The target was a bacterial toxin of the BrnT family.

Target sequence: MWLDLSQSEGFEWDEGNQAKSLEKHGITQLETEESFFNFYIVFPDQRHSQTEKRFGMYGQTQAGKLLFVAFTIRTRRIRIISARPANKKERKTYEETYKKAA

Starting binder sequence: MVINFSLGLAIRYLARRVERLREDGRKFGKEDIDELEEKLEELKDEKRRLKRKVREARDRGESPEVIYEIRRRYRDRAIDIIRKALEILRRQ

Predicted starting complex, target first:
């Protein structure tokens, strides 16, 4: 399945996305990248799939902060669209999913 | 929704970070770079062992539940390894 991130070559950052989440939400590039290296939940984002496949993800930073991360895959790299703190409802979903999987 | 972790992404991410740090040796101690490479080798070892364990389990006809538990165990160990590598990277 091409949604398998094990084949991704890393992250894509450029002027179009590199400062966006920091300016809007206080979430650094490092925090965003870290969230992919803990337990995460990934799902397709149907709202904007008309032109490019988009995905949503809940993942924890090194400090334990839960993020919602919107991203796409380009040229085998993860391109971050935005990253923000998860809200209370999203955190509850993450915790429940984790308990079922544990 | 499914709980995920990508060992392959972790390996490639860390390998790239180590490569870049070796090319720019001014800001990062040699011991820290060597420690990161040790974690990278640990991740690679975990991946090889996981592939072997899953293949052996499949050859024995083990249930999907057994294969899931093998993957879960190696996932948990790999997460611990990459977390330690990320702590080292924060020393920058």
């Amino acid at each position: 399945m091409w949604l398998d991130l094990s084949q991704s070559e890393g992250f894509e950052w450029d002027e179009g996305n590199q400062a966006k989440s920091l300016e809007k939400h206080g979430i650094t590039q490092l925090e965003t990248e870290e969230s992919f290296f803990n337990f995460y939940i990934v799902f397709p984002d149907q709202r904007h799939s008309q032109t490019e496949k988009r995905f949503g993800m809940y993942g924890q930073t090194q400090a334990g902060k839960l993020l919602f991360v919107a991203f796409t895959i380009r040229t085998r790299r993860i391109r971050i669209i935005s990253a923000r703190p998860a809200n209370k409802k999203e955190r509850k979903t993450y915790e429940e999913t984790y308990k079922k999987a544990a | 929704m499914v709980i995920n972790f990508s060992l392959g992404l972790a390996i490639r991410y860390l390998a790239r970070r180590v490569e870049r740090l070796r090319e720019d040796g001014r800001k990062f101690g040699k011991e820290d770079i060597d420690e990161l490479e040790e974690k990278l080798e640990e991740l690679k070892d975990e991946k090889r062992r996981l592939k072997r364990k899953v293949r052996e389990a499949r050859d024995r006809g083990e249930s999907p539940e057994v294969i899931y538990e093998i993957r879960r165990r190696y996932r948990d160990r790999a997460i611990d390894i990459i977390r330690k590598a990320l702590e080292i990277l924060r020393r920058q």

All structures and binding effects here were predicted rather than measured, and they may be mistaken.

## Mutant 1

With lysine in place of Asn4, alanine in place of Ser6 and phenylalanine in place of Ala10 in the binder, predicted binding went down relative to the parent, meaning the best design so far (here, the starting one).

Lys4, in the binder's N-terminal loop, kept the backbone hydrogen bond to target Tyr40. Ala6, lacking a hydroxyl, gave up a hydrogen bond to the backbone of target Ser6. In helix 1, Phe10 touched target Phe37 as alanine had, but binder Phe5 and Ile82 lost hold of that ring, perhaps crowded out. The swaps could not be judged separately, and none was kept.

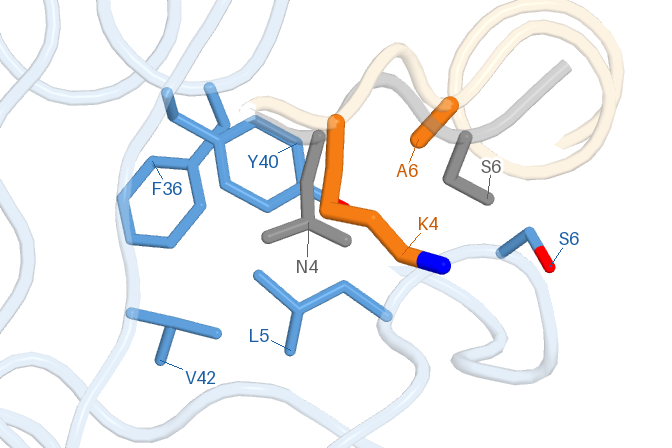
Positions 4 and 6 near target Leu5, Ser6 and Tyr40, with old side chains gray, the new lysine and alanine orange, and target residues blue. Only one of the repeated predictions is pictured each time, with dashes for its possible hydrogen bonds; a bond that most other predictions lack is treated as absent in the text.

## Mutant 2

Valine in place of Leu9, with arginine in place of Glu87, was predicted to weaken binding.

Leu9 in helix 1 had rested against target Ser8 and Phe37; the shorter valine met Leu5 instead. In helix 3, Arg87 reached target Leu30, where glutamate had only grazed Gln62. The binder shifted, pulling its Met1 off target Ile41 and Phe43 and its Ile3 off Thr97. The new contacts apparently did not repay those losses, and the parent stayed.

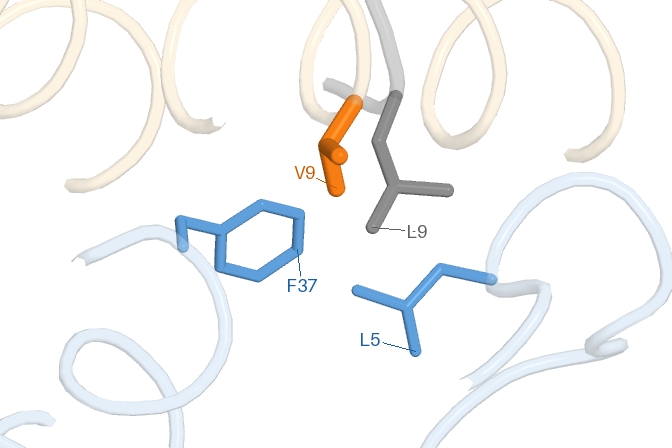
Valine in place of Leu9 near target Leu5 and Phe37, with the old binder laid onto the new pose.

## Mutant 3

Given leucine in place of Ile3, alanine in place of Ser6 and tryptophan in place of Tyr13, the binder was expected to bind far more loosely.

No reliable bound structure emerged, so only the old contacts offered clues. Tyr13 in helix 1 had lain against target Phe11 and Phe37 while hydrogen-bonding to Glu33, an arrangement a larger ring might disturb. Ile3 had occupied a largely hydrophobic patch, and Ser6 had supplied a hydrogen bond. Any of the swaps could have been responsible, and all were dropped.

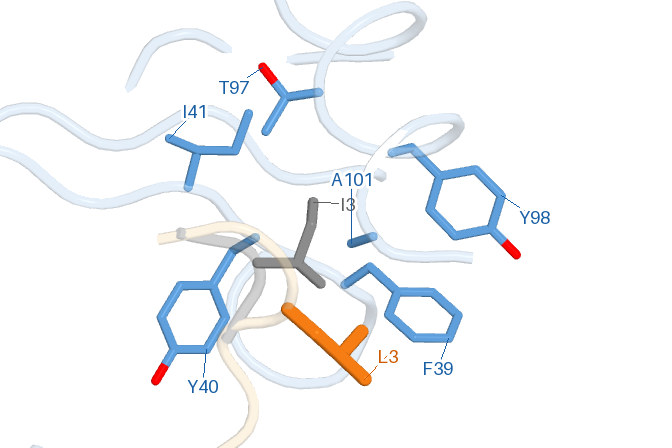
Leucine in place of Ile3 near target Phe39, Ile41 and Tyr98, with the mutant laid onto the parent's pose.

## Mutant 4

The mutant with leucine in place of Ile3, leucine in place of Tyr68 and alanine in place of Arg91 engaged the target more strongly than the parent in the prediction.

Leu3 kept isoleucine's neighbors, target Phe39, Ile41, Thr97, Tyr98 and Ala101, so this patch seemed to accept either aliphatic shape. In helix 3, Leu68 gave up a hydrogen bond to the backbone of target Ala101, and position 91 made no lasting contact before or after. Binder Leu86 gained target Phe37, while Met1 lost Phe43. These changes did not clearly explain the gain. All three swaps passed into the new parent.

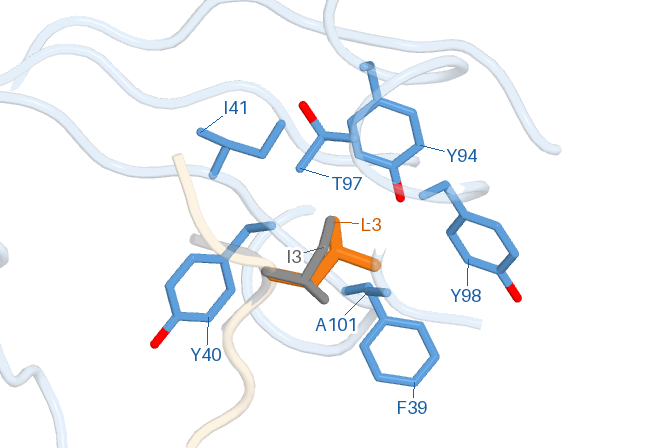
Leucine in place of Ile3 among target Phe39, Ile41, Thr97, Tyr98 and Ala101.

## Mutant 5

With methionine in place of Asn4, tryptophan in place of Tyr13 and methionine in place of Arg72, the modelled interface was plausibly far less stable.

The binder could not be placed with confidence. Asn4 had hydrogen-bonded to target Tyr40 through its backbone, which methionine could also do, and Arg72 in helix 3 had only brushed target Ala101. Suspicion therefore fell on Trp13, shared with mutant 3, though it had not been tested alone. The parent was retained.

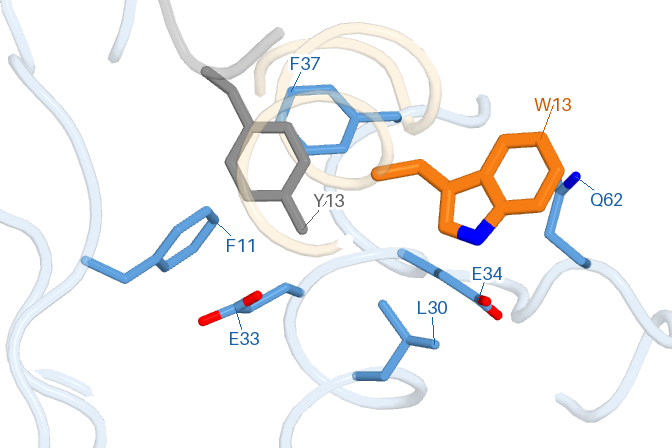
Tryptophan in place of Tyr13 near target Phe11, Glu33 and Phe37, with the mutant laid onto the parent's pose.

## Mutant 6

Predicted binding fell sharply with tryptophan in place of Phe5, tyrosine in place of Arg75 and alanine in place of Arg90.

Again there was no trustworthy pose. Phe5 in the loop had touched target Phe37, and Arg75 in helix 3 had lain against Phe39, so bulkier rings may have fitted poorly. Alanine also could not reproduce the salt bridge from Arg90 to target Glu34. None of the swaps was kept.

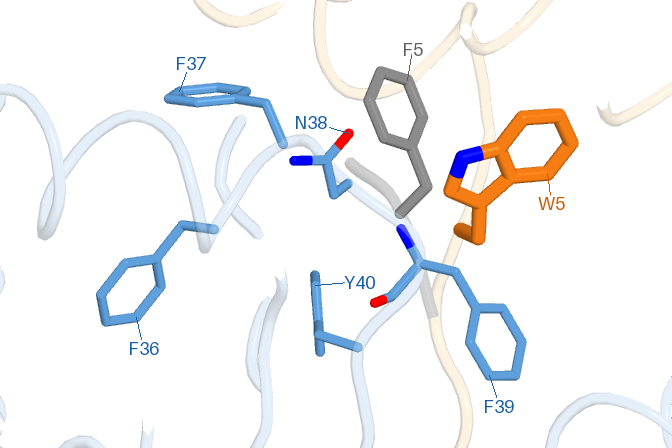
Tryptophan in place of Phe5 near target Phe36, Phe37 and Phe39.

## Mutant 7

In the computational screen, valine in place of Phe5, serine in place of Tyr13 and tyrosine in place of Arg83 were together predicted to weaken binding greatly.

Val5 only skimmed target Phe37. Ser13 still touched target Phe11 and Phe37 but no longer reached Glu33. In helix 3, Tyr83 traded a hydrogen bond with target Gln62 for one with Asn38. Removing two aromatic rings beside Phe37 probably cost more than the new contacts returned, and the parent stood.

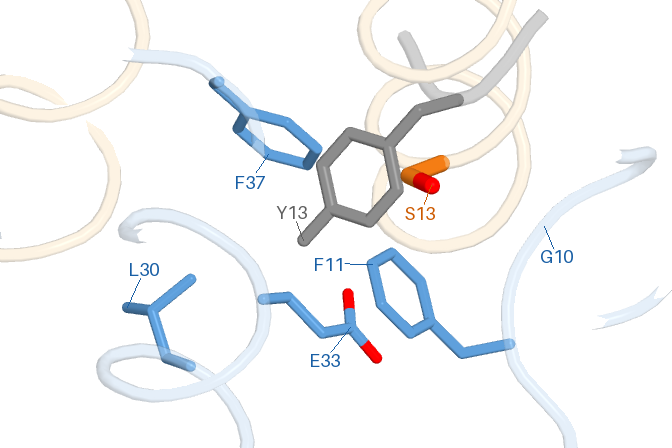
Serine in place of Tyr13 near target Phe11, Glu33 and Phe37.

## Mutant 8

With lysine in place of Asn4 and proline in place of Gly8, the binder was predicted to bind more tightly.

Lys4 preserved the backbone hydrogen bond to target Tyr40, and its longer chain also reached Val42. Pro8 met target Ser6, where glycine had made no lasting contact, and binder Ser6 gained a hydrogen bond to that same serine. Proline restricts the backbone and is often comfortable near the start of a helix, so it may have steadied helix 1. Both swaps were carried forward, suggesting that lysine had not been the trouble in mutant 1.

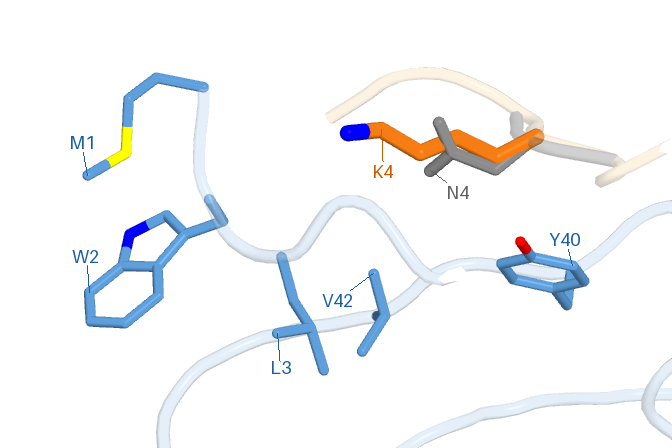
Lysine in place of Asn4 near target Trp2, Tyr40 and Val42.

## Mutant 9

The mutant carrying lysine in place of Arg22 and leucine in place of Arg71 was computed to engage the target far less strongly than the parent.

Neither position, in helices 1 and 3 respectively, held a steady contact with the target before or after. Binder Arg16 came near the like-charged target Arg77, and binder Ile79 lost target Asn38, but these small changes hardly explained so large a drop. Both swaps were discarded.

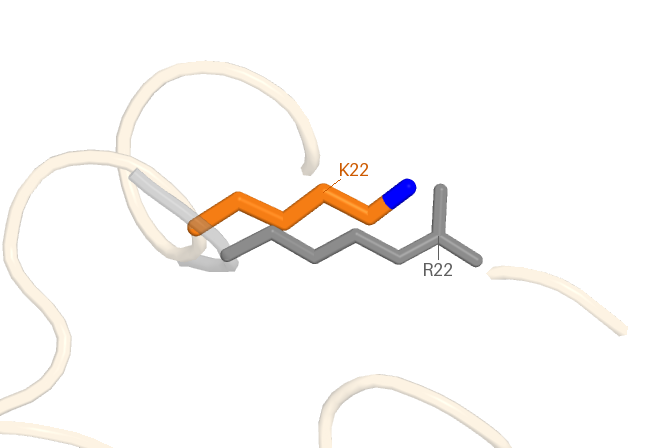
Lysine in place of Arg22, with no target residue close enough to be drawn.

## Mutant 10

With asparagine in place of Leu86 and serine in place of Glu87, the predicted interface was plausibly much less stable.

No dependable complex was obtained. Leu86 in helix 3 had nestled against target Glu34 and Gln62, whereas Glu87 had scarcely met Gln62. Losing leucine's nonpolar surface therefore seemed the likelier cause, since even polar residues offer carbon atoms to pack against. The parent was unchanged.

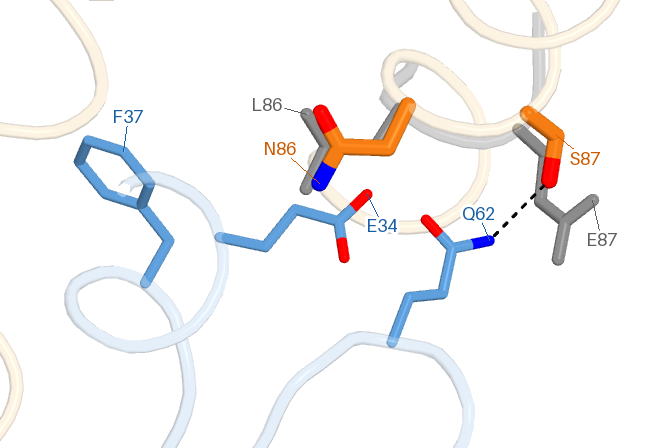
Asparagine in place of Leu86 and serine in place of Glu87 near target Glu34, Phe37 and Gln62.

## Mutant 11

Predicted binding dropped steeply with phenylalanine in place of Ala10 and arginine in place of Ile82.

Both positions still touched target Phe37, and Arg82 in helix 3 added hydrogen bonds to its backbone and to Asn38. However, binder Phe5 lost Phe37, as in mutant 1, which also carried Phe10. Binder Leu3 slipped off target Ile41 and Thr97. Larger side chains may have overfilled the space around Phe37, and neither was kept.

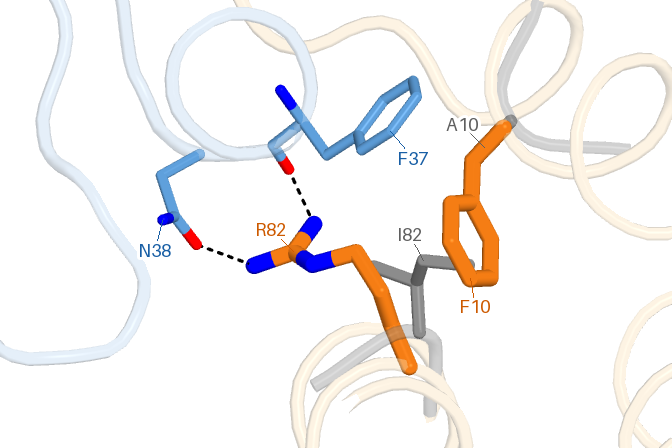
Arginine in place of Ile82 and phenylalanine in place of Ala10 beside target Phe37 and Asn38.

## Mutant 12

Histidine in place of Lys4, with glutamate in place of Asp59, was predicted to leave binding about the same.

His4 kept lysine's contacts with target Tyr40 and Val42 and added Trp2. The hydrogen bond to Tyr40 belonged to the backbone, which may be why this position tolerated different side chains. Position 59 in helix 2 stayed clear of the target. With no evident gain, the parent remained.

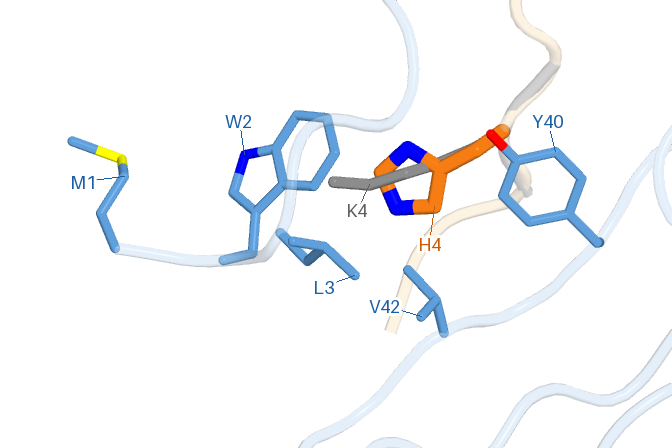
Histidine in place of Lys4 near target Trp2, Tyr40 and Val42.

## Mutant 13

With phenylalanine in place of Leu9 and leucine in place of Arg75, the binder was expected to bind much more loosely.

The prediction did not settle on a reliable pose. Leu9 had fitted against target Ser8 and Phe37, where a rigid ring may have been too large. Leu75 offered less reach and no charge where arginine had lain against target Phe39. Either could have mattered, and both were dropped.

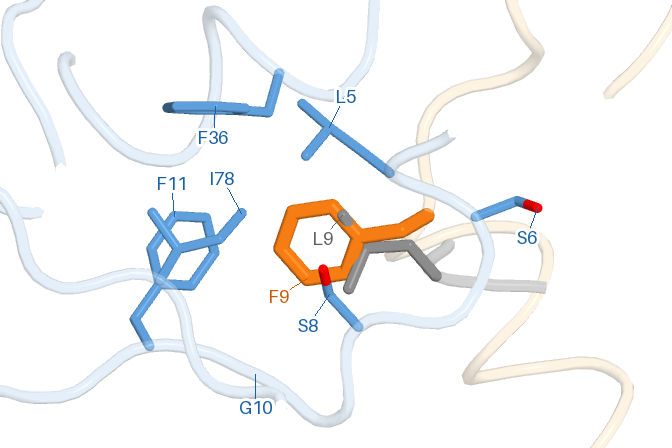
Phenylalanine in place of Leu9 near target Leu5, Ser8, Phe11 and Phe36.

## Mutant 14

The mutant with arginine in place of Met1 and lysine in place of Arg75 engaged the target more strongly than the parent, according to the model.

At the N-terminus, Arg1 touched both Ile41 and Phe43 on a target strand, where methionine had been reaching only Ile41. Lys75 kept the contact with target Phe39. Both side chains have long carbon stems that can lie on hydrophobic surfaces while their charges stay in water. Binder Arg83 also settled against target Gln62, though Arg16 approached the like-charged target Arg77. The pair was carried forward, with the credit undivided.

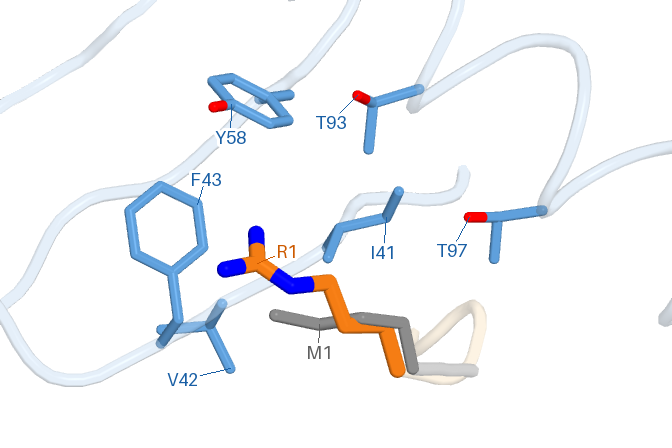
Arginine in place of Met1 near target Ile41 and Phe43.

## Mutant 15

With tryptophan in place of Tyr13 and arginine in place of Lys75, the computed interface was plausibly far less stable.

Trp13 kept target Phe11, Phe37 and a hydrogen bond to Glu33, and added Leu30, while Arg75 still touched Phe39. Elsewhere, binder Ser6, Asp76 and Arg90 lost their packing against target Leu5, Phe39 and Gln62, respectively. Because earlier parents had carried Arg75, and every Trp13 mutant had fared badly, the larger ring was the likelier cause. Neither swap was kept.

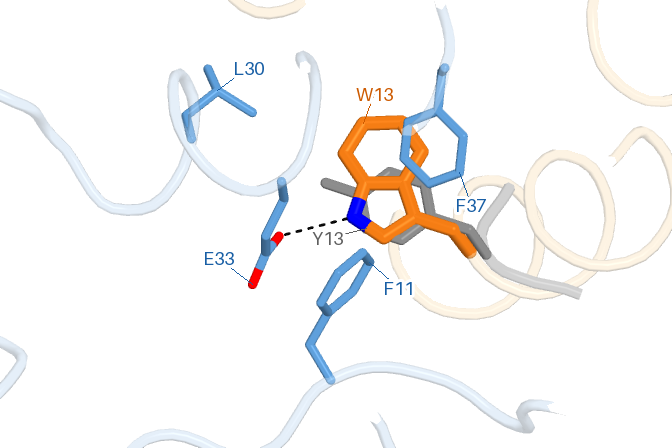
Tryptophan in place of Tyr13 near target Phe11, Leu30, Glu33 and Phe37.

## Mutant 16

Predicted binding went down markedly with alanine in place of Ser6 and methionine in place of Arg72.

Ala6 lost the hydrogen bond to target Ser6 and left Leu5 for Tyr40. Met72 lost the hydrogen bond that arginine had by then formed to the backbone of target Ala101. The binder shifted, taking its Arg1 off target Ile41 and its Tyr13 off Phe11 and Glu33. The two polar side chains may have helped hold it in register, and the parent was retained.

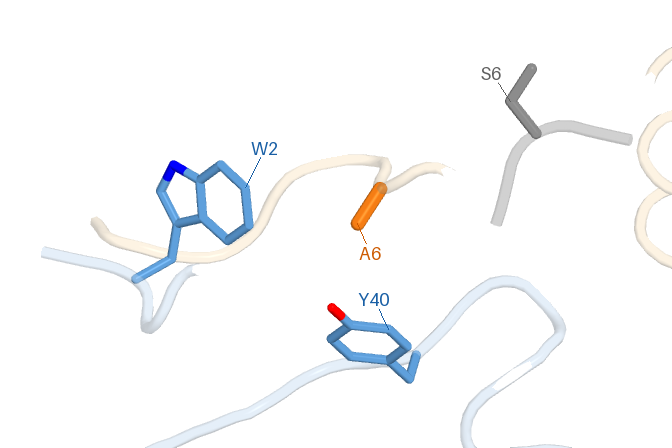
Alanine in place of Ser6 near target Trp2 and Tyr40, with the old binder laid onto the new pose.

## The final design

Mutant 14 was the best overall, with a confidently modelled interface and predicted binding far stronger than at the start. It carried Arg1, Leu3, Lys4, Pro8, Leu68, Lys75 and Ala91.

Final sequence: RVLKFSLPLAIRYLARRVERLREDGRKFGKEDIDELEEKLEELKDEKRRLKRKVREARDRGESPEVILEIRRRYKDRAIDIIRKALEILRAQ

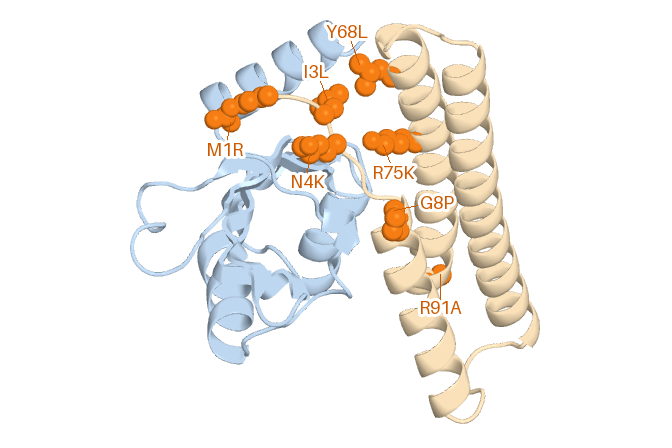
The final complex, with the target pale blue, the binder pale orange and side chains that differ from the start as orange spheres.

The predictions favored a binder that surrounded target Phe37 with closely fitted nonpolar side chains: Phe5, Leu9, Ala10 and Ile82, joined by Tyr13, which also hydrogen-bonded to target Glu33. Around target Phe39, Ile41 and Phe43, they favored an aliphatic residue at binder position 3 and long, flexible side chains at 1 and 75. Position 4 needed its backbone paired with target Tyr40 and accepted lysine or histidine, while proline suited position 8. The best design also kept hydrogen bonds from Ser6 and Arg72, Leu86 against target Gln62, and the salt bridge from Arg90 to target Glu34.

Although no swap was tested alone, the predictions argued against enlarging or shrinking the side chains around target Phe37, especially binder Tyr13, and against removing the hydroxyl at position 6 or making position 86 polar. Added contacts tended not to help when established ones were displaced.